# Tuning a helical minibinder against a HIT domain protein

The target is a HIT domain-containing protein from Chloroflexota, possibly just one domain of it: MTFERLYTPWRMKYIISNEQKKGCVFCDKLQQDASHDRENLVVYRAEETFVLMNLFPYNVGHLMILPRRHCAHLTDMPRETQFEMMLLTTYFTEILAAILNPEGFNVGINVGKAAGAGIDSHLHLHIVPRWEGDSNFMPVLGQTRVLPEELEITYDKILAEMKNHPPPTL

The starting design is a 73-residue minibinder: NRSKRLYRQYLKKAIEFLESILEEAEDDGDDDLADRLEALIERGEAVLEDGDSSLDEIVAALADMKDIIHEIQ

Folding the sequences together gives this model.
């Protein structure tokens, strides 16, 4: 019996299978093999969380950090998950700063429908890069135009910068 | 051609996302939002089903979806 067998079986089961919900758009992306990450805009798979690029960004570089656990309430989010979420928030603002040079960020979680969460069943922390007068960026691209090419370019830039600046470990 | 295929793929993903929001809206009893989402999904699916749809038609469907998503995101 190898050390790898003692470590891998119970830890992998805990990380992969624990508390996802079939049919949740976020959980489904997490449960797909990593070979689909570019298609699903999965930027990073961490120990307690995962990171998605937003499909309909408010601004270029709009990211979401999500618990792996399908949970709607902050009190249901494990403390380790909360710590990792904030560490990755710091990390990804550094990545976005390097590739996009924003002037600031909005960082936050909409908890519940009343706070504006479209999907309130699975918590997601938004990181939105900001520039002074950035409404001009979106109207110049037309009615906040959907630019799939920009999503692909930004995704690839994020991954390239992560190679130069690896993410923290808990 | 490559752009149209990319935009069709994006439209498919947008529809899947709207379907998740529709389920949430129905569970909440938000009939007005559910009706709006159903209309957007139906239009997007019609565009995907029509292999001859123009890039402009795909972009228009996506733009309307983006507006509602930004409203509730």
């Amino acid at each position: 019996m190898t050390f790898e067998r003692l470590y891998t079986p119970w830890r992998m089961k805990y990380i992969i299978s624990n508390e996802q919900k079939k049919g949740c758009v976020f959980c489904d992306k997490l449960q797909q093999d990593a070979s689909h990450d570019r298609e699903n805009l999965v930027v990073y798979r961490a120990e307690e969380t995962f990171v998605l690029m937003n499909l309909f960004p408010y601004n270029v570089g709009h990211l979401m950090i999500l618990p792996r656990r399908h949970c709607a309430h902050l009190t249901d989010m494990p403390r380790e998950t909360q710590f990792e979420m904030m560490l990755l928030t710091t990390y990804f603002t550094e990545i976005l700063a390097a590739i996009l040079n924003p002037e600031g960020f909005n960082v936050g979680i909409n908890v519940g429908k009343a706070a504006g969460a479209g999907i309130d069943s699975h918590l997601h922390l938004h990181i939105v890069p900001r520039w002074e007068g950035d409404s001009n960026f979106m109207p110049v691209l037309g009615q906040t135009r959907v630019l799939p090419e920009e999503l692909e370019i930004t995704y690839d830039k994020i991954l390239a910068e992560m190679k130069n600046h690896p993410p923290p470990t808990l | 051609n490559r752009s149209k295929r990319l935009y069709r793929q994006y439209l498919k993903k947008a529809i899947e996302f709207l379907e998740s929001i529709l389920e949430e809206a129905e569970d909440d009893g938000d009939d007005d939002l559910a009706d709006r989402l159903e209309a957007l999904i139906e239009r997007g699916e019609a565009v995907l089903e029509d292999g001859d749809s123009s890039l402009d038609e795909i972009v228009a469907a996506l733009a309307d979806m983006k507006d509602i998503i930004h409203e509730i995101q």

The binder's first and third helices lie across the target's Leu55 and Phe56. One end of helix 1 meets the target's Pro148, Glu149 and Glu152, while the other reaches its Val25, Lys113 and the loop around Ile119.

Every structure and effect here is computed, with the predicted interface scored in place of any measurement. Each mutant changes only the binder and is compared with the reference, the best design up to that point.

## Alanine 14 to asparagine

Ala14, on helix 1, rests against the target's Phe56. What happens with asparagine there?

The mutant scores far below the starting design, and no reliable complex emerges. A larger, polar side chain probably fits poorly where a methyl group meets an aromatic ring.

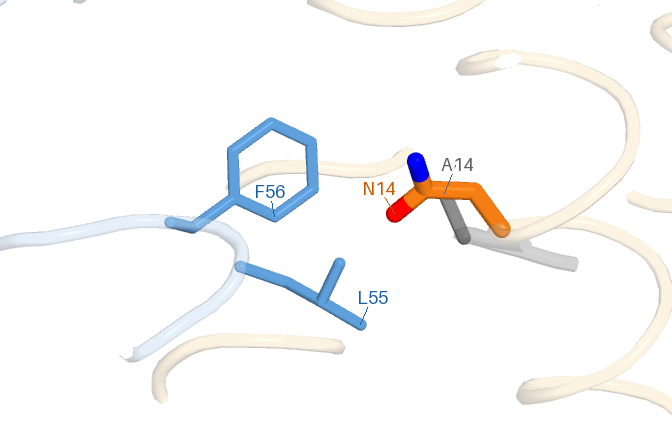
Alanine 14 to asparagine near Leu55 and Phe56, with the old side chain gray, the new one orange and target residues blue. Dashes in these pictures mark polar contacts in a single prediction; the text goes by what most predictions agree on, which may be fewer bonds.

## Isoleucine 69 to valine

Ile69 meets the target's Phe56 from helix 3. How does the shorter valine compare?

Predicted affinity rises, and this mutant becomes the reference. Val69 keeps the contact, the binder's Phe17 and Met65 join it at Phe56, and its Glu24 forms a salt bridge with the target's Lys113. Some hydrogen bonds at the binder's C-terminus disappear, but trimming a methyl group may let the helices settle closer around the ring.

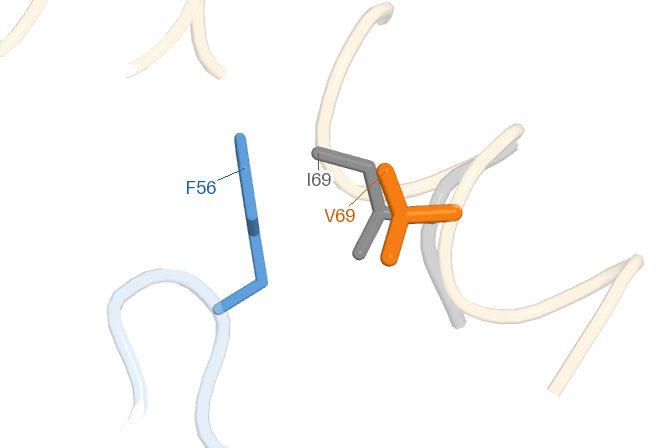
Isoleucine 69 to valine beside the target's Phe56.

## Leucine 6 to phenylalanine, glutamate 24 to arginine

Leu6 touches the target's Pro148, Glu149 and Glu152. Farther along helix 1, Glu24 pairs with the target's Lys113 and hydrogen-bonds to Ser121 and the Asp120 backbone, despite sharing that aspartate's charge. What do an aromatic ring and a charge reversal do?

Computed binding drops sharply, leaving no trustworthy placement for the binder. Arginine could repel Lys113 and phenylalanine could crowd Pro148, but the two effects cannot be separated.

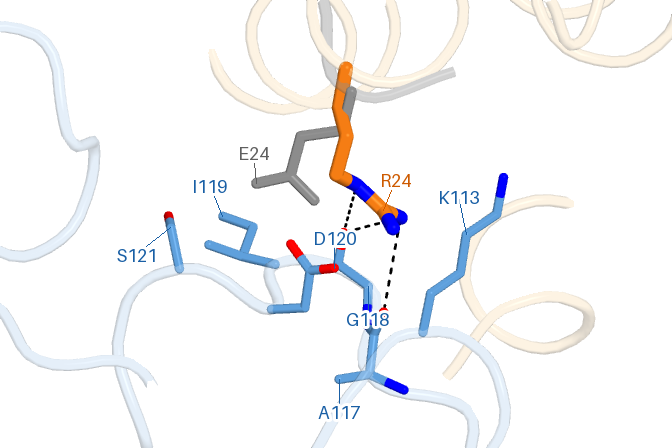
Glutamate 24 to arginine near the target's Lys113 and its stretch from Ala117 to Ser121.

## Glutamate 24 to phenylalanine

Alongside its polar contacts, Glu24 leans on the target's Ile119. How does a hydrophobic ring fare in its place?

This mutant is predicted to bind worse. Phe24 only grazes the target's Ile119 and Ser121, and the salt bridge and hydrogen bonds are gone. The carboxylate's interactions seem to outweigh any repulsion from Asp120.

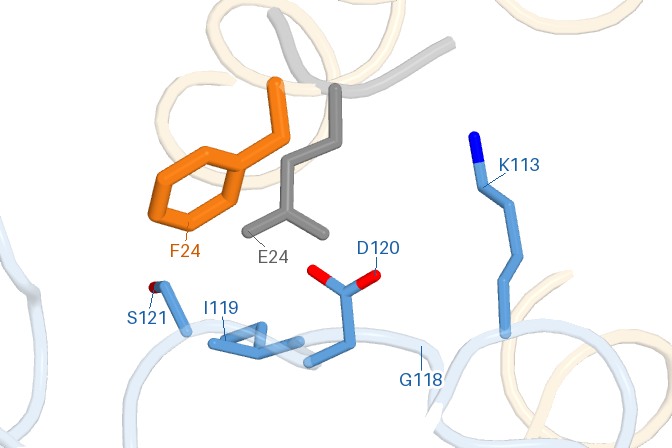
Glutamate 24 to phenylalanine near the target's Lys113, Ile119, Asp120 and Ser121.

## Leucine 22 to phenylalanine, glutamate 26 to valine

Neither Leu22 nor Glu26, both on helix 1, is in regular contact with the target. Does changing them matter?

The pair is predicted to boost binding, and both substitutions enter the reference. Phe22 and Val26 also stay clear of the target, so contacts do not explain the gain.

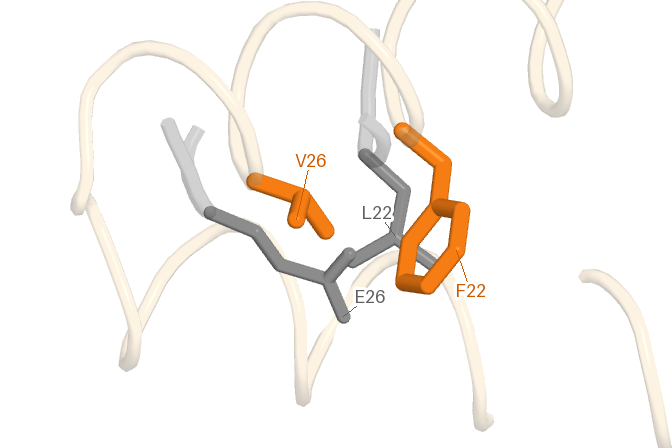
Leucine 22 to phenylalanine and glutamate 26 to valine, with no target residue close enough to draw.

## Tyrosine 10 to tryptophan, phenylalanine 17 to isoleucine, leucine 18 to isoleucine

On helix 1, Tyr10 hydrogen-bonds to the target's Leu55 backbone and lies against Pro148 and Leu151. Phe17 spans the target's Val25, Phe26, Phe56 and Ile119, and Leu18 adjoins Phe56. What comes of reshaping all three?

Predicted affinity falls. Trp10 reaches the target's Leu41 but lacks the hydrogen bond, Ile17 touches only Leu55 and Phe56, and Ile18 skims Phe56. Losing the hydroxyl or the broad ring could each be costly, though neither is tested alone.

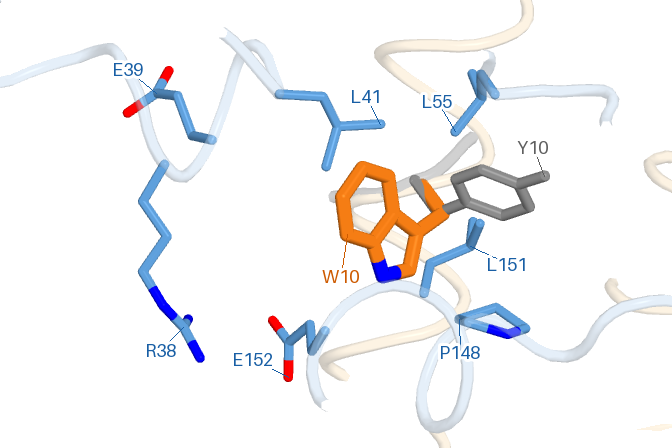
Tyrosine 10 to tryptophan among target residues including Leu41, Leu55, Pro148 and Leu151.

## Serine 3 to tyrosine

Ser3, in the N-terminal loop, brushes the target's Glu149. What does tyrosine's longer reach do?

The mutant scores well below the reference. Tyr3 hydrogen-bonds to Glu149, but the binder's Tyr7 loses its hold on that same residue, and Glu24 loses its salt bridge to the target's Lys113. The new contact appears to displace a more useful one.

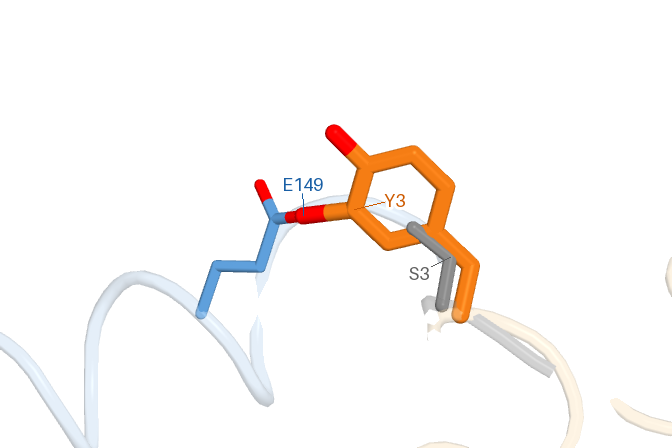
Serine 3 to tyrosine beside the target's Glu149.

## Lysine 13 to isoleucine, alanine 14 to methionine, valine 69 to leucine

The binder's Lys13 forms a salt bridge with the target's Glu39 and a hydrogen bond with Asn40, while Ala14 and Val69 flank Phe56. How do three hydrophobic replacements fare?

They are predicted to diminish binding severely, and the model cannot place the binder with any certainty. Isoleucine cannot make lysine's polar contacts, and methionine and leucine may overfill the space around Phe56. Any of these could be responsible.

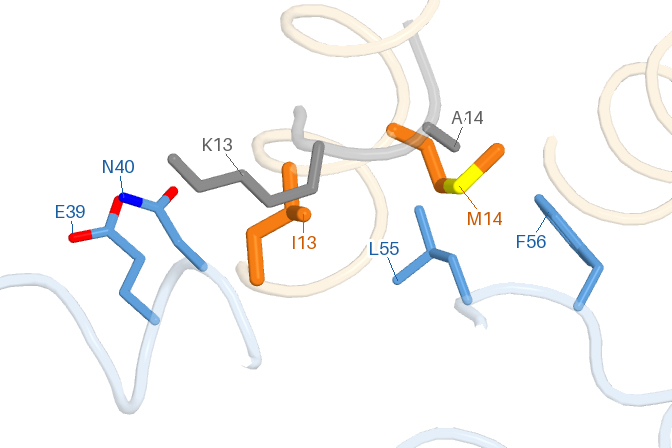
Lysine 13 to isoleucine and alanine 14 to methionine near the target's Glu39, Asn40, Leu55 and Phe56.

## Alanine 14 to lysine, leucine 18 to isoleucine

Ala14 and Leu18 sit a helical turn apart, both against the target's Phe56. What is the effect of lysine and isoleucine here?

Computed binding goes down a long way. Both still touch Phe56, and Lys14 also reaches Leu55, but the binder's Lys13 lets go of the target's Glu39 and Asn40. Ile18 may contribute, yet asparagine, methionine and lysine at position 14 all accompany large losses, suggesting there is little room there.

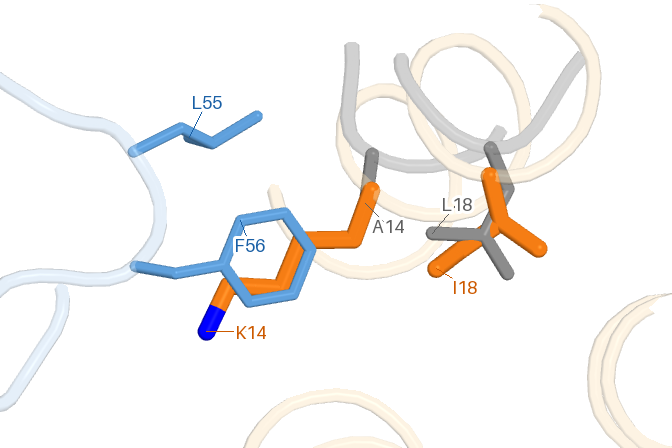
Alanine 14 to lysine and leucine 18 to isoleucine beside the target's Leu55 and Phe56.

## Leucine 6 to isoleucine, aspartate 28 to serine

Leu6 nestles against the target's Pro148, Glu149 and Glu152, and Asp28 forms a salt bridge with its Lys113. What follows from altering both ends of helix 1?

The result is predicted to bind much worse. Ile6 retains just a glancing contact with Pro148, and Ser28 leaves the interface. The binder's Tyr7 finds hydrogen bonds to the target's backbone at Arg145 and Val146, but these apparently cannot offset two loosened anchors.

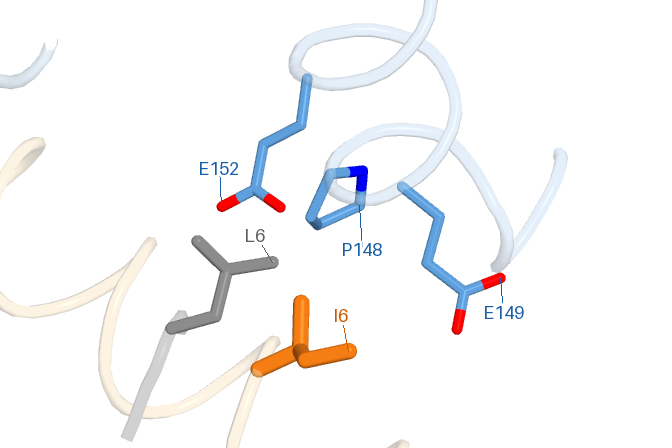
Leucine 6 to isoleucine near the target's Pro148, Glu149 and Glu152.

## Phenylalanine 17 to tyrosine, glutamate 23 to isoleucine, glutamate 38 to asparagine

Phe17 covers the target's Val25, Phe26, Phe56 and Ile119. Glu23 passes lightly by the target's Gly23, and Glu38, on helix 2, has no lasting partner. Where does this combination land?

It scores above the reference and takes its place. Tyr17 keeps the ring's contacts, Ile23 lies against the target's Tyr14 and Gly23, and Asn38 meets the target's Tyr7 and hydrogen-bonds to Arg11. The binder's Glu19 now pairs with Arg11 too, and the earlier Phe22 touches both Arg11 and the target's Tyr7. Engaging this N-terminal region plausibly explains the gain, although no single substitution can be credited.

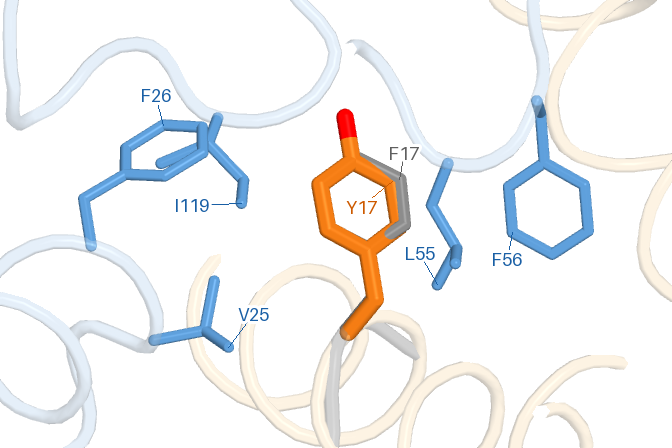
Phenylalanine 17 to tyrosine, with the old binder laid onto the new pose, near the target's Val25, Phe26, Leu55, Phe56 and Ile119.

## Valine 59 to glutamine, glutamine 73 to valine

Val59, on helix 3, stays off the target, while the terminal Gln73 hydrogen-bonds to the target's Tyr58. What does swapping them do?

Predicted affinity hardly moves, so the reference stands. Gln59 touches the target's Arg145 and hydrogen-bonds to the Val146 backbone, and Val73 rests on Tyr58. Meanwhile the binder's Glu19 and Phe22 lose the target's Arg11, so gains and losses may cancel.

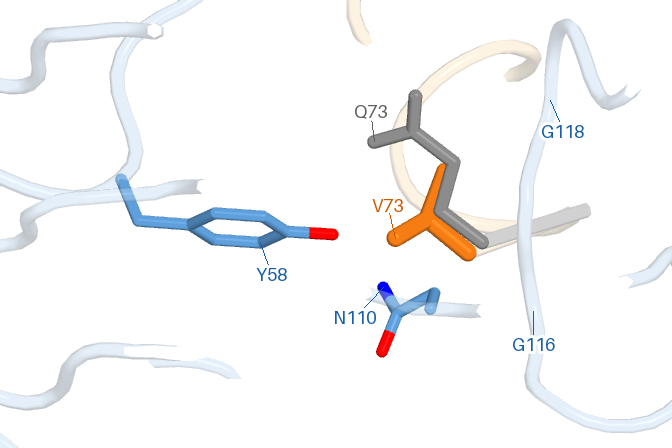
Glutamine 73 to valine near the target's Tyr58, Asn110, Gly116 and Gly118.

## Aspartate 27 to asparagine, aspartate 67 to glutamate, glutamate 71 to glutamine

Asp27 on helix 1, and Asp67 and Glu71 on helix 3, make no consistent target contacts. Do conservative changes register?

The mutant scores about level with the reference and is set aside. Asn27 just brushes the target's Asn18 and the other two remain out of contact, which probably explains the indifference.

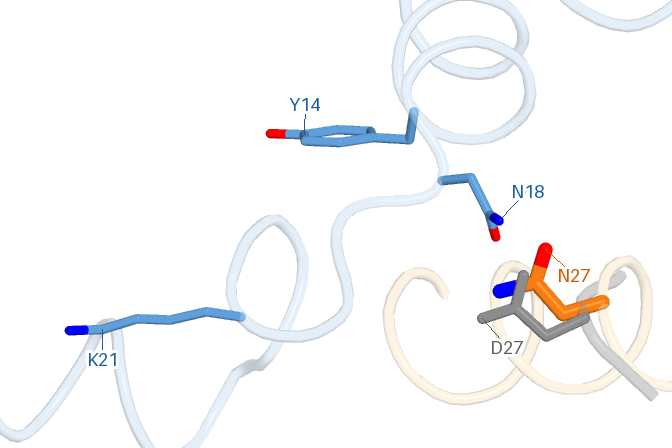
Aspartate 27 to asparagine near the target's Tyr14, Asn18 and Lys21.

## Glycine 51 to proline, lysine 66 to methionine

Gly51 lies in a loop off the interface, and Lys66, on helix 3, leans on the target's Phe56. How do proline and methionine compare?

Computed binding is essentially unchanged, and neither is kept. Pro51 stays away from the target, and Met66 maintains the Phe56 contact, though the binder's Met65 loses its own. Lysine's hydrocarbon stem may matter more here than its charge.

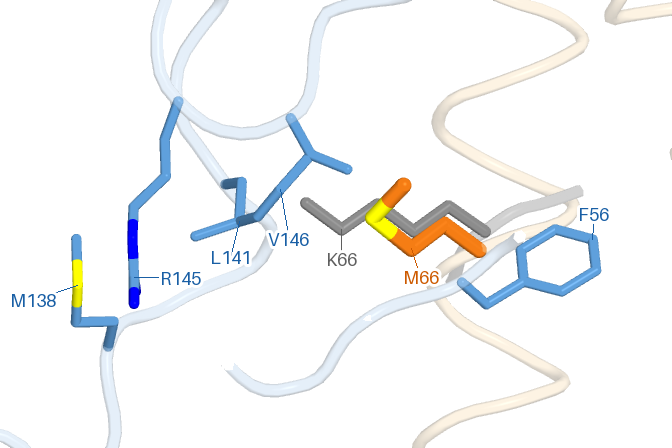
Lysine 66 to methionine near the target's Phe56, Met138, Leu141, Arg145 and Val146.

## Asparagine 38 to tyrosine, histidine 70 to tryptophan

Asn38 engages the target's Tyr7 and Arg11. His70, on helix 3, touches the target's Phe56 and Tyr58 and hydrogen-bonds to the Phe56 backbone. What do larger aromatics bring?

The mutant is predicted to bind about as well as the reference, which stays. Trp70 preserves the hydrogen bond and reaches the target's Pro57 and Met138. Tyr38 meets the target's Pro9, Trp10 and Lys13, and the binder's Glu19 switches from Arg11 to that lysine. The target's N-terminal region seems to allow comparable alternative arrangements.

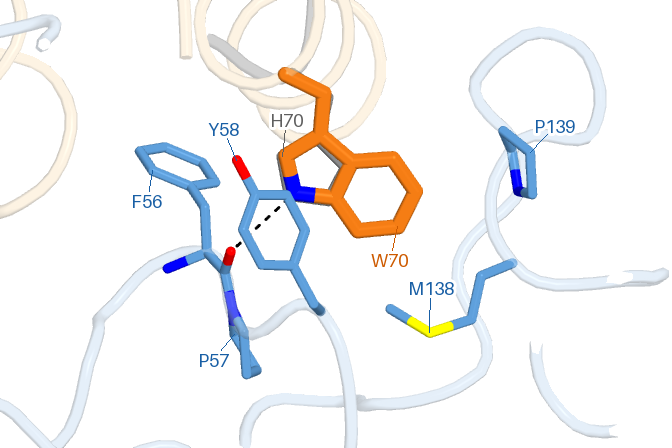
Histidine 70 to tryptophan among the target's Phe56, Pro57, Tyr58, Met138 and Pro139.

## Arginine 2 to lysine, isoleucine 41 to valine, glutamate 42 to isoleucine

Arg2, in the opening loop, grazes the target's Glu149. On helix 2, Ile41 rests against the target's Arg11, and Glu42 skims Thr8 and Arg11. How does the interface respond?

Predicted affinity holds roughly steady, and the reference is retained. The binder shifts position, Lys2 leaves the target, and Val41 and Ile42 lightly meet the target's Lys13. The binder's Glu19 and Phe22 also lose Arg11, suggesting that these particular pairings are dispensable.

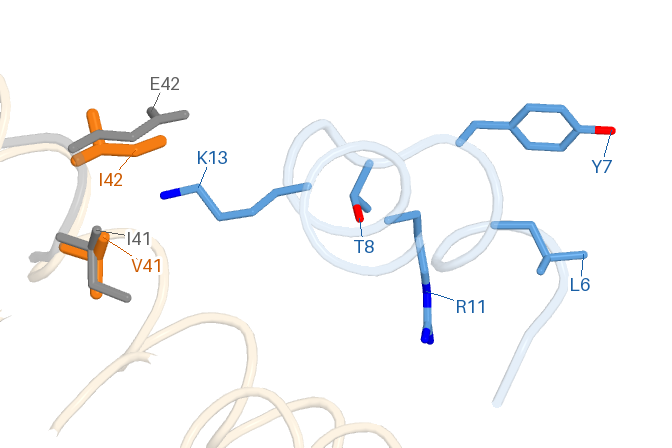
Glutamate 42 to isoleucine and isoleucine 41 to valine near the target's Leu6, Tyr7, Thr8, Arg11 and Lys13.

## Alanine 60 to serine

Ala60, on helix 3, has no regular partner on the target. Does an added hydroxyl make a difference?

Computed binding stays much the same, so alanine remains. Ser60 makes no lasting target contact either, consistent with a position outside the interface.

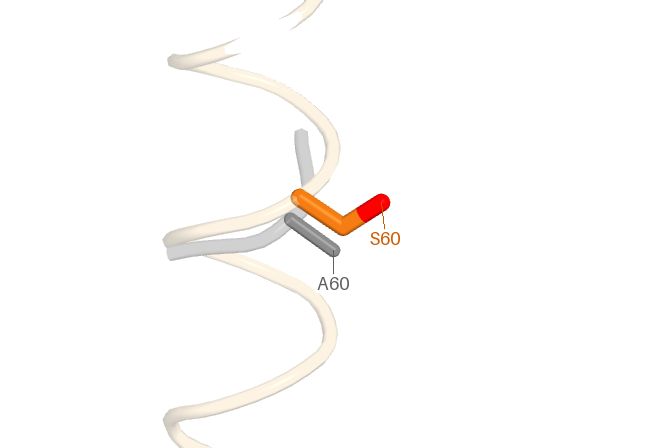
Alanine 60 to serine, with no target residue near enough to draw.

## What this target wants from a binder

The best design overall carries Tyr17, Phe22, Ile23, Val26, Asn38 and Val69. It scores far above the start, and its interface is predicted with confidence: NRSKRLYRQYLKKAIEYLESIFIEAVDDGDDDLADRLNALIERGEAVLEDGDSSLDEIVAALADMKDIVHEIQ

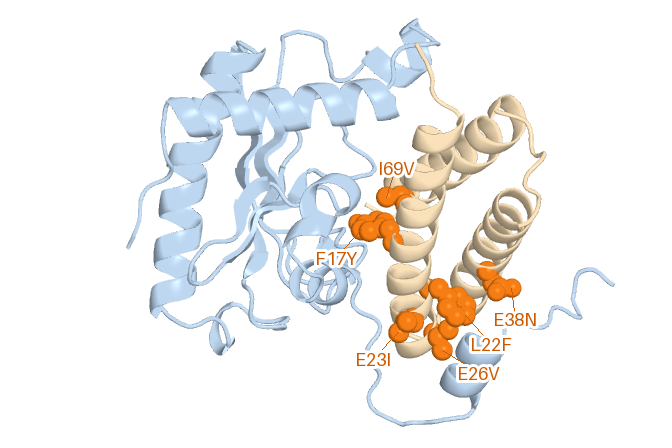
The whole final complex, with the target pale blue, the binder pale orange and side chains that differ from the start as orange spheres.

The predictions favor a snug, nonpolar enclosure for the target's Phe56. In the binder, that means a tiny alanine at 14, valine over isoleucine at 69, and an aromatic ring at 17 that also reaches the target's Val25, Phe26 and Ile119. Leu18, Met65, Lys66 and His70 complete it, with some freedom at 66 and 70.

Around this core, the predictions favor keeping helix 1's anchors, although most are tested only in combination. The binder's Leu6 and Tyr7 fit the target's Pro148 and Glu149, its Tyr10 offers a hydroxyl to the Leu55 backbone, and its Lys13 pairs with Glu39. Acidic side chains at binder positions 24 and 28 suit the target's Lys113 and the polar loop nearby.

Hydrophobic binder residues at 22, 23 and 26, with Asn38 and Glu19, extend the modelled interface onto the target's N-terminal region, where the exact pairings appear flexible.

The changes to avoid, by these predictions, are enlarging position 14, stripping helix 1 of its charged anchors, and adding a bulky residue at 3 that competes with the binder's Tyr7. A new contact is best judged together with whatever it displaces.